# Substitutions in a nanobody designed against a Bacteroidota DUF2019 domain-containing protein

Target sequence: MTKRLEISRTEIEEKFLQHSVQHGVLYVNGDYKKANKLHKELHNLYNHAKEQREEELFSEMLDNPDEYVKLWAAIFTLKSKPDIAENILKKLSTNSKVKMTASATLHLWKEGKLELLL

Starting nanobody, numbered sequentially like the target: QVQLQESGGGLVAAGGSLRLSCAASGNVDLILIMGWYRQAPGKERELVASINSGGSTGYADSVKGRFTISRDNAKNTVYLAMASLKPEDTAVYYCAAKLFTAPNLEARGERDYHYWGQGTQVTVSS

Predicted structure:
Amino acid sequence: MTKRLEISRTEIEEKFLQHSVQHGVLYVNGDYKKANKLHKELHNLYNHAKEQREEELFSEMLDNPDEYVKLWAAIFTLKSKPDIAENILKKLSTNSKVKMTASATLHLWKEGKLELLL
Amino acid sequence: QVQLQESGGGLVAAGGSLRLSCAASGNVDLILIMGWYRQAPGKERELVASINSGGSTGYADSVKGRFTISRDNAKNTVYLAMASLKPEDTAVYYCAAKLFTAPNLEARGERDYHYWGQGTQVTVSS
Repeated sequence: MTKRLEISRTEIEEKFLQHSVQHGVLYVNGDYKKANKLHKELHNLYNHAKEQREEELFSEMLDNPDEYVKLWAAIFTLKSKPDIAENILKKLSTNSKVKMTASATLHLWKEGKLELLL
Repeated sequence: QVQLQESGGGLVAAGGSLRLSCAASGNVDLILIMGWYRQAPGKERELVASINSGGSTGYADSVKGRFTISRDNAKNTVYLAMASLKPEDTAVYYCAAKLFTAPNLEARGERDYHYWGQGTQVTVSS
């Protein structure tokens, strides 16, 4: 039985922004070991936000100009606002530096196979 | 969508060899990892071998030195060459694929694989 520390909405936002961008940079540079560590941190941050009923902060970031932030924000918005998140993923999948990941994510989501967030 | 079709199974005498094939179709450009799993009667499904898009391979200890996984990118097909077969290799063999996603770039277990074939039977007689 593990007791988790509560974190403020502002801290969630700051860590999300930092980790999503850093994850993208590490992924492009081929540092998959470090990228996977950040993936785990992002997943934990998502769960914290859900437990604290702060997950709307992710949908508020869908307009962020950074494509890595947009990607992660859309992923974390899929359950709460699927129509909006799917549209963002569609746009990212056609013309962005994250197009492969956006396309795979959208396909798996529509097939009910995006298990890590469900 | 990705569809996976296994072939190459059958009956073989102990000490013999077989080569399994897994042809992938659909959104094959999105595949990050392909793997072979097997399930013997009354046992849980277990990983046999895996290969990622960069060519790195992994093997279960029970098959190291006897089995070789390989890939033909032009045919979108993954192979499992099985040599020195033993009766304990008898199982249904399944092909599995994991797509590129931002959440996770490795497969830690069978739950991380997104698509599965229908399986092909391998039977090794004494």

All structures and binding changes described here are computed predictions, not experimental observations.

## 1. Positions 99, 100 and 105

The first mutant changes leucine 99 to isoleucine, phenylalanine 100 to valine and leucine 105 to phenylalanine, all in CDR3. In the parent, the best design so far, Leu99 rests on target Ala104 and Leu108, and Phe100 on Tyr27. Leu105 lies against Tyr27 and Tyr32, its backbone hydrogen-bonded to Asn36.

Predicted binding seems weaker than the parent's, so the parent stays. No reliable pose emerges, and no single substitution can be blamed.

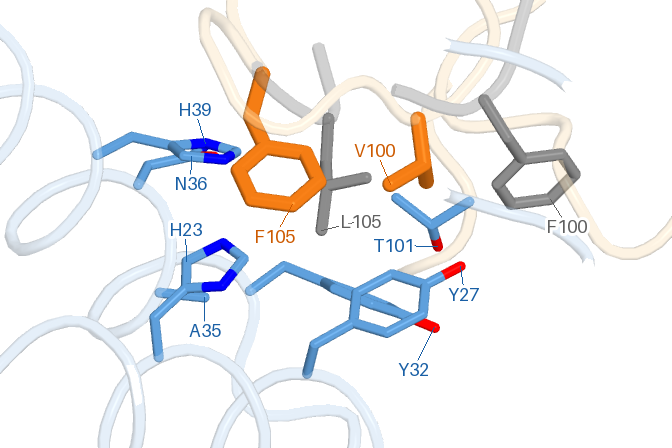
Leucine 105 to phenylalanine and phenylalanine 100 to valine near target Tyr27, Tyr32 and Asn36, with old side chains gray, new ones orange and target residues blue. Throughout, dashed lines are the polar contacts of just the one model drawn; a bond that most other predictions lack is treated as absent in the text.

## 2. Histidine at 115

This mutant changes tyrosine 115 to histidine. The CDR3 tyrosine contacts target Leu108, Glu111 and Lys113 and hydrogen-bonds to Glu111.

The substitution is likely a setback and is dropped. Its pose is uncertain, but the smaller ring may fall short of Glu111.

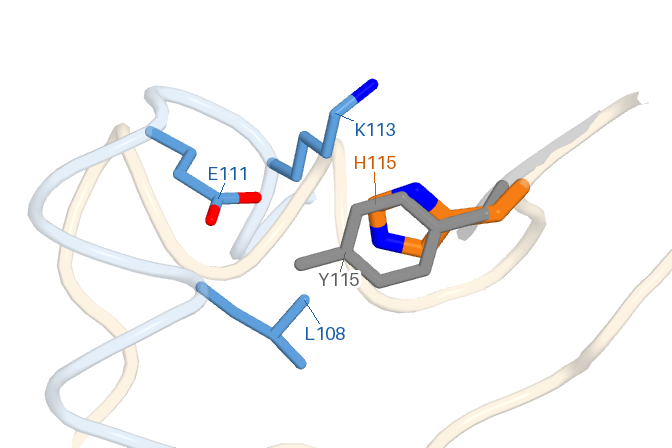
Tyrosine 115 to histidine, overlaid on the parent's pose beside target Leu108, Glu111 and Lys113.

## 3. Arginine at 115

Changing tyrosine 115 to arginine puts a positive charge at the same contact with target Glu111.

Predicted affinity falls, and Tyr115 stays. The complex cannot be modelled confidently. Arginine could pair with glutamate, but may be a poor substitute for a ring against Leu108.

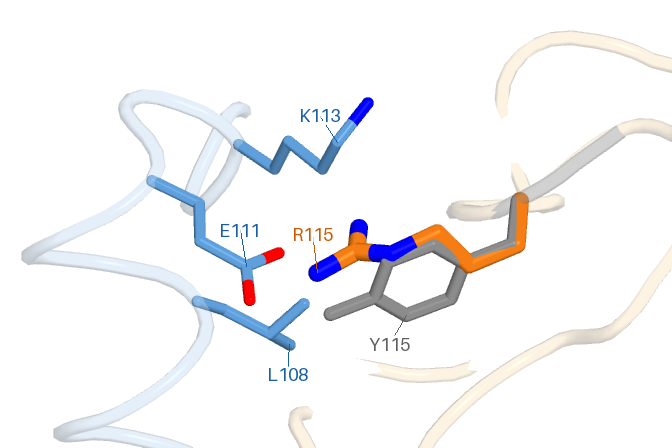
Tyrosine 115 to arginine, superimposed on the parent's pose near target Leu108, Glu111 and Lys113.

## 4. Positions 30, 99 and 108

The substitutions are leucine 30 to methionine in CDR1, with leucine 99 to tyrosine and arginine 108 to serine in CDR3. Both leucines touch target Ala104, Leu99 also meets Leu108, and the binder's Arg108 has no stable contact.

Modelled binding appears weaker, and none is kept. Without a dependable pose, the cause remains open.

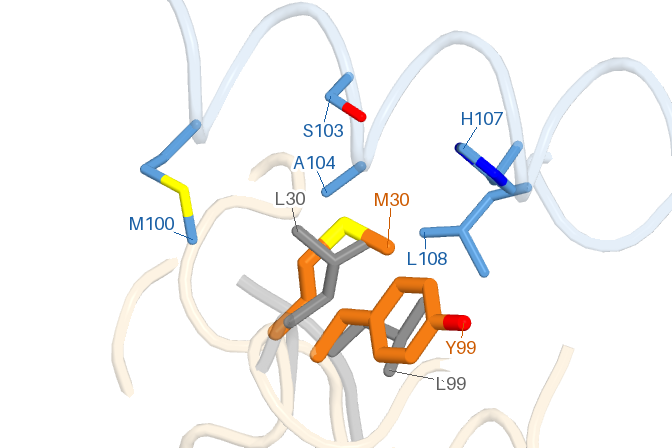
Leucine 30 to methionine and leucine 99 to tyrosine near target Met100, Ala104 and Leu108.

## 5. Leucine at 102

This mutant changes alanine 102 to leucine in CDR3, where the alanine rests on target Trp72.

The change is probably neutral and is not adopted. Leucine keeps Trp72 and reaches target His23, Leu71, Ile75 and Thr101. The site evidently has room, though why the extra packing brings no predicted gain is unclear.

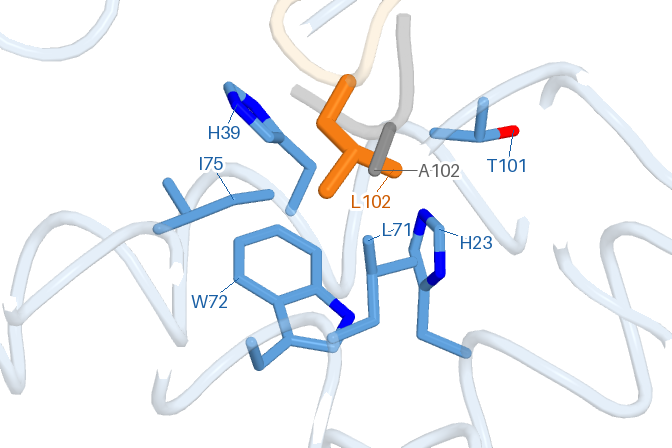
Alanine 102 to leucine among target His23, Leu71, Trp72, Ile75 and Thr101.

## 6. Positions 99, 103 and 115

Here CDR3 changes leucine 99 to methionine, proline 103 to asparagine and tyrosine 115 to asparagine. Leu99 and Tyr115 share target Leu108, while the backbone of Pro103 hydrogen-bonds to His39.

Computed affinity drops, and the parent stands. No trustworthy pose is found. Losing Tyr115 could suffice, but its effect is not isolated here.

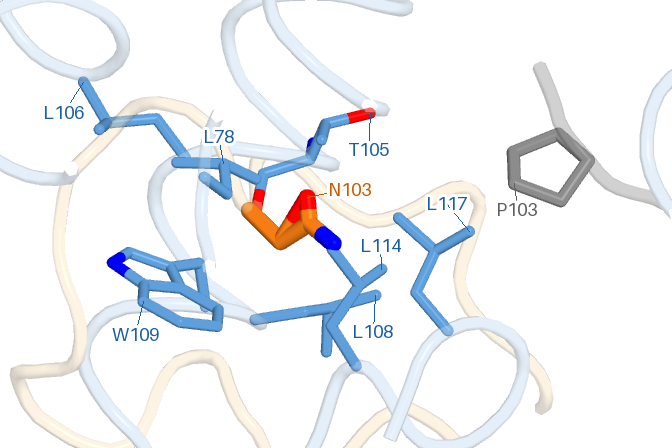
Proline 103 to asparagine, overlaid on the parent's pose, with target Leu108, Trp109 and Leu114 among the residues drawn.

## 7. Serine at 115

Changing tyrosine 115 to serine keeps a hydroxyl but removes the ring lying against target Leu108 and Lys113.

Predicted binding is below the parent's, and serine is discarded. The pose is unresolved, but so short a side chain probably can neither cover Leu108 nor reach Glu111.

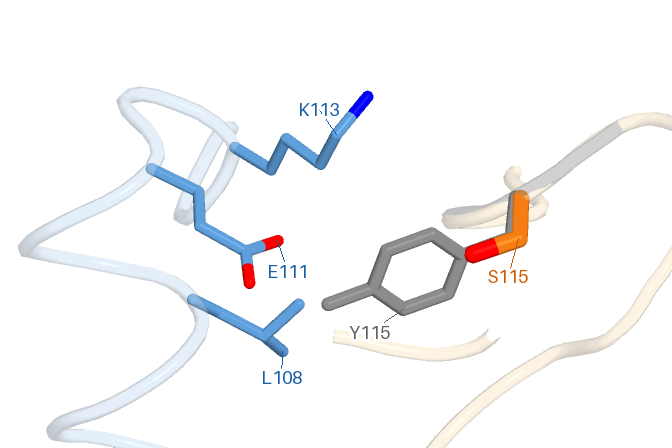
Tyrosine 115 to serine, placed on the parent's pose beside target Leu108, Glu111 and Lys113.

## 8. Phenylalanine at 115

Changing tyrosine 115 to phenylalanine keeps the ring but removes the hydroxyl that bonds to target Glu111.

This is likely a step backward, and tyrosine remains. Again no pose is convincing. Together, the substitutions at 115 suggest that the site needs both a ring and a hydrogen-bond donor held at tyrosine's reach.

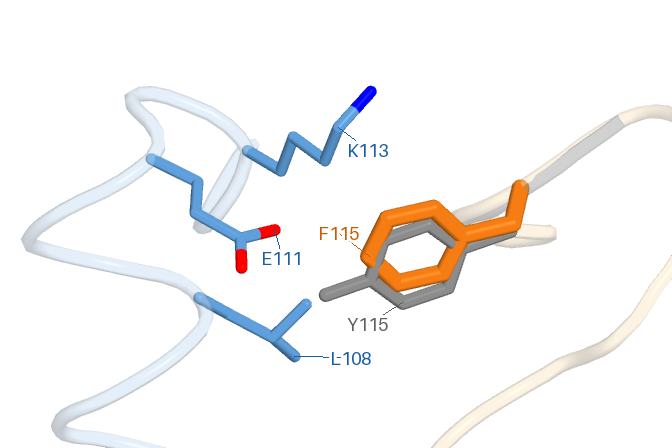
Tyrosine 115 to phenylalanine, overlaid on the parent's pose near target Leu108, Glu111 and Lys113.

## 9. Glycine at 103

This mutant changes proline 103 to glycine, at the backbone hydrogen bond to target His39.

Predicted affinity improves, and the mutant becomes the parent. Gly103 only grazes target Asn36, His39, Trp72 and Leu116, so its contacts do not explain the gain. Removing proline's backbone constraint may let CDR3 settle more comfortably.

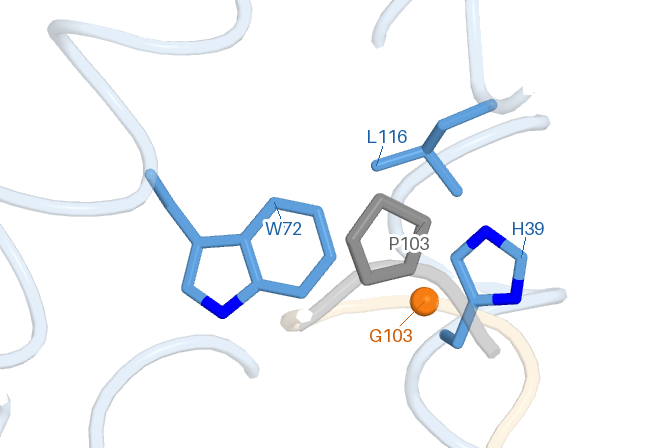
Proline 103 to glycine near target His39, Trp72 and Leu116.

## 10. Lysine at 100

The next substitution is phenylalanine 100 to lysine. In the current parent, the ring lies against target Met100.

Binding is predicted to be far stronger, and Lys100 is carried forward. It merely brushes target Tyr27, Met100, Thr101 and Ala104, too little to account for the gain. Perhaps a flexible, water-compatible chain suits this position better than a bulky ring.

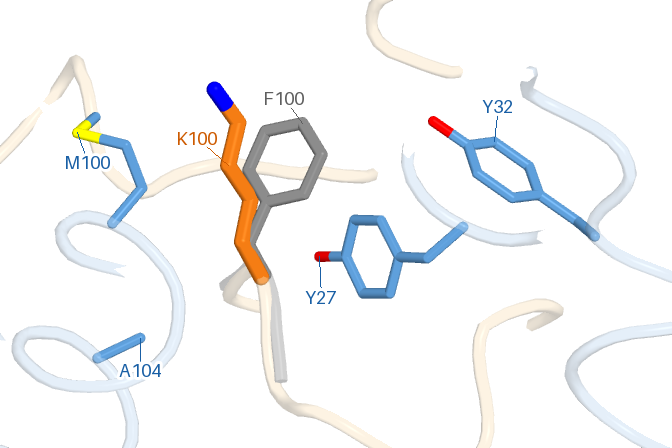
Phenylalanine 100 to lysine near target Tyr27, Tyr32, Met100 and Ala104.

## 11. Positions 30, 103 and 104

This mutant combines leucine 30 to phenylalanine, glycine 103 to phenylalanine and asparagine 104 to lysine. Leu30 now contacts target Met100, Ser103 and His107, while the two CDR3 residues skim Asn36 and His39.

The combination is likely a major setback and is rejected. Phe30 trades His107 for Ala104, Phe103 presses against target His39, Trp72, Ile75, Leu114 and Leu116, and Lys104 stays peripheral. The binder's Lys100 gains packing on Tyr27 and a hydrogen bond to Tyr32, but its Leu32 loses Tyr32. Added bulk may displace the loops, though the three effects cannot be separated.

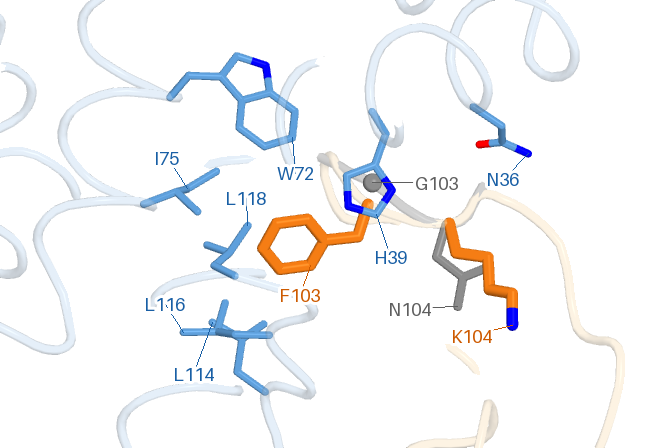
Glycine 103 to phenylalanine and asparagine 104 to lysine near target Asn36, His39, Trp72 and Leu116.

## 12. Positions 30, 105 and 115

The substitutions are leucine 30 to valine, leucine 105 to asparagine and tyrosine 115 to phenylalanine. Leu30 meets target Met100, Ser103 and His107; Leu105 meets Tyr27, Tyr32 and Asn36; and Tyr115 bonds to Glu111.

Computed affinity falls sharply, so the parent is retained. Val30 reaches only Met100 and Ala104. Asn105 keeps both tyrosines and the backbone bond to Asn36, which binder Asn104 now also bonds to. Phe115 touches only His107 and Leu108, and target Glu111 loses its bonds to both position 115 and the backbone of framework Gln1. Phe115, unfavorable alone earlier, plausibly contributes, as may reduced hydrophobic packing at 30 and 105.

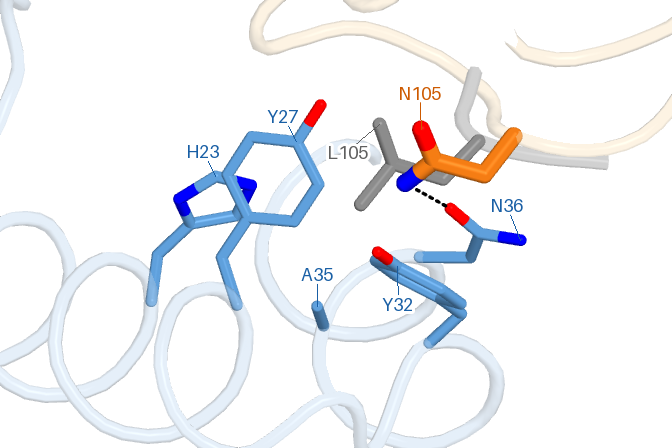
Leucine 105 to asparagine beside target Tyr27, Tyr32 and Asn36.

## 13. Positions 54, 102 and 103

This mutant changes glycine 54 to arginine in CDR2, alanine 102 to proline and glycine 103 to serine. Gly54 has no stable contact. Ala102 rests on target Trp72 with a backbone bond to His23, and Gly103 skims Asn36 and His39.

Predicted binding seems stronger than the parent's, and all three are kept. Arg54 lies against target Gly30 and Tyr32, hydrogen-bonding to Tyr32 and the backbone of Val28. Pro102 retains its predecessor's contacts and adds target Ile75, Thr101 and Leu116, while Ser103 meets His39 and Leu116. The binder's Thr101 exchanges a backbone bond to Tyr27 for packing on Ala104. Either the new CDR2 contacts or a snugger CDR3 could explain the gain.

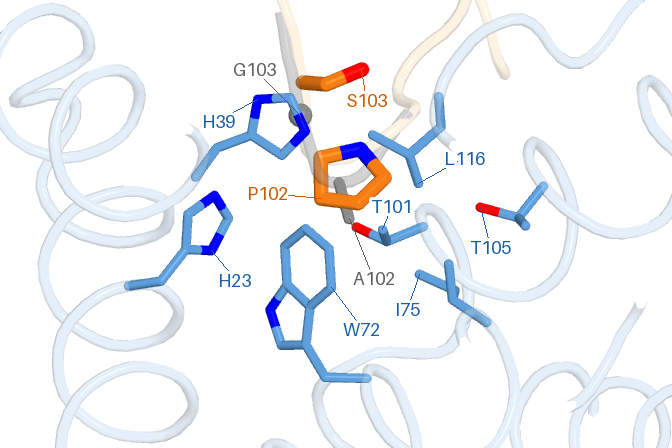
Alanine 102 to proline and glycine 103 to serine near target His23, His39, Trp72 and Leu116.

## 14. Phenylalanine at 99

Changing leucine 99 to phenylalanine enlarges the side chain resting on target Ala104 and Leu108.

The result is likely a wash, and leucine stays. The ring keeps both partners, while binder Thr101 loses Ala104, and Pro102 and Ser103 lose Leu116. This nonpolar patch seems to tolerate a ring without rewarding it.

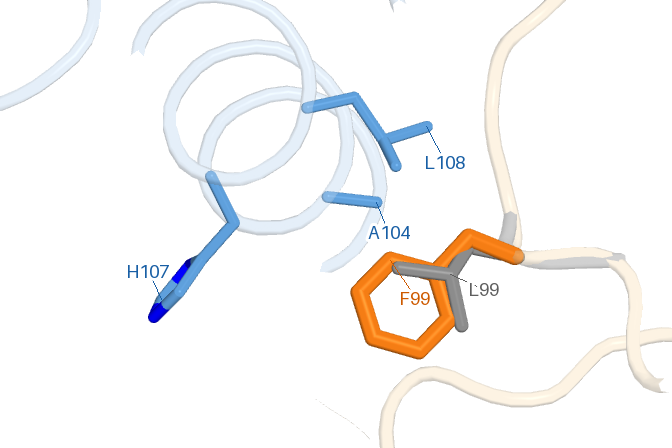
Leucine 99 to phenylalanine beside target Ala104, His107 and Leu108.

## 15. Tyrosine at 106

This mutant changes glutamate 106 to tyrosine in CDR3, where the glutamate lies against target Lys33.

Predicted affinity is reduced, and Glu106 remains. Tyrosine keeps Lys33 and adds Tyr32, but binder Thr101 loses Ala104, and Pro102 and Ser103 lose Leu116. Those losses also accompany the neutral Phe99, so removing a negative charge beside Lys33 is the likelier cause.

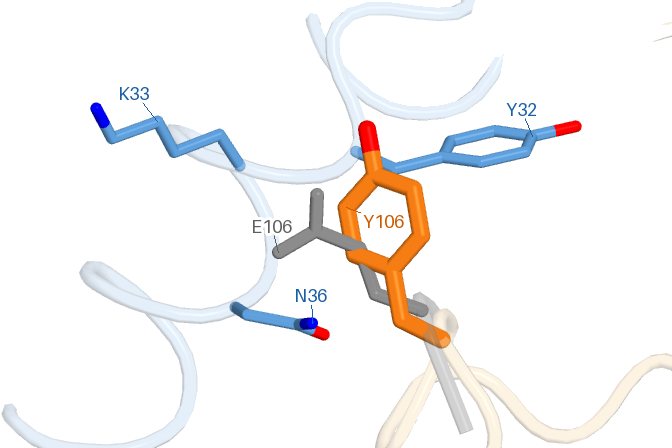
Glutamate 106 to tyrosine near target Tyr32, Lys33 and Asn36.

## What the predictions favor

Mutant 13 is the best design, with a confidently modelled interface and far stronger predicted binding than the starting nanobody. It carries Arg54, Lys100, Pro102 and Ser103.

Final sequence: QVQLQESGGGLVAAGGSLRLSCAASGNVDLILIMGWYRQAPGKERELVASINSRGSTGYADSVKGRFTISRDNAKNTVYLAMASLKPEDTAVYYCAAKLKTPSNLEARGERDYHYWGQGTQVTVSS

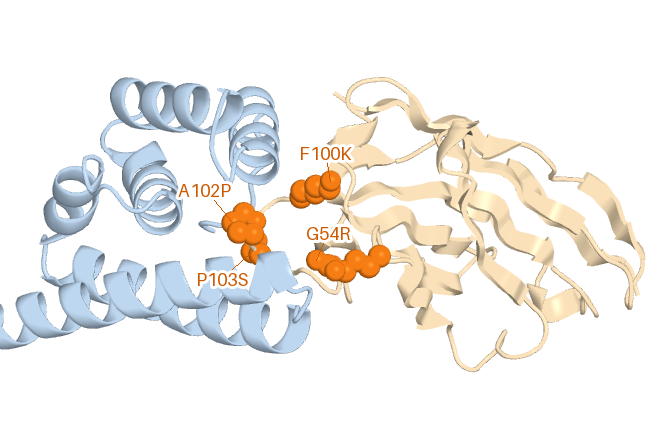
The final complex, with the target pale blue, the binder pale orange and side chains that differ from the start as orange spheres.

CDR3 carries most of this largely helical site. The predictions favor tyrosine at binder position 115, covering target Leu108 and bonding to Glu111, and flexible lysine over phenylalanine at 100. They also favor glutamate at 106 beside target Lys33. Leucine suffices at 99 against Ala104 and Leu108. Leucines at 30 and 105, facing target Met100 and the Tyr27–Tyr32 pair respectively, are retained but never tested alone.

Compact residues at 102 and 103, near target Trp72 and His39, and arginine at 54, reaching Tyr32, are favored as a group. The modelled results argue against replacing Tyr115, restoring proline at 103 or adding bulk merely to make more contacts.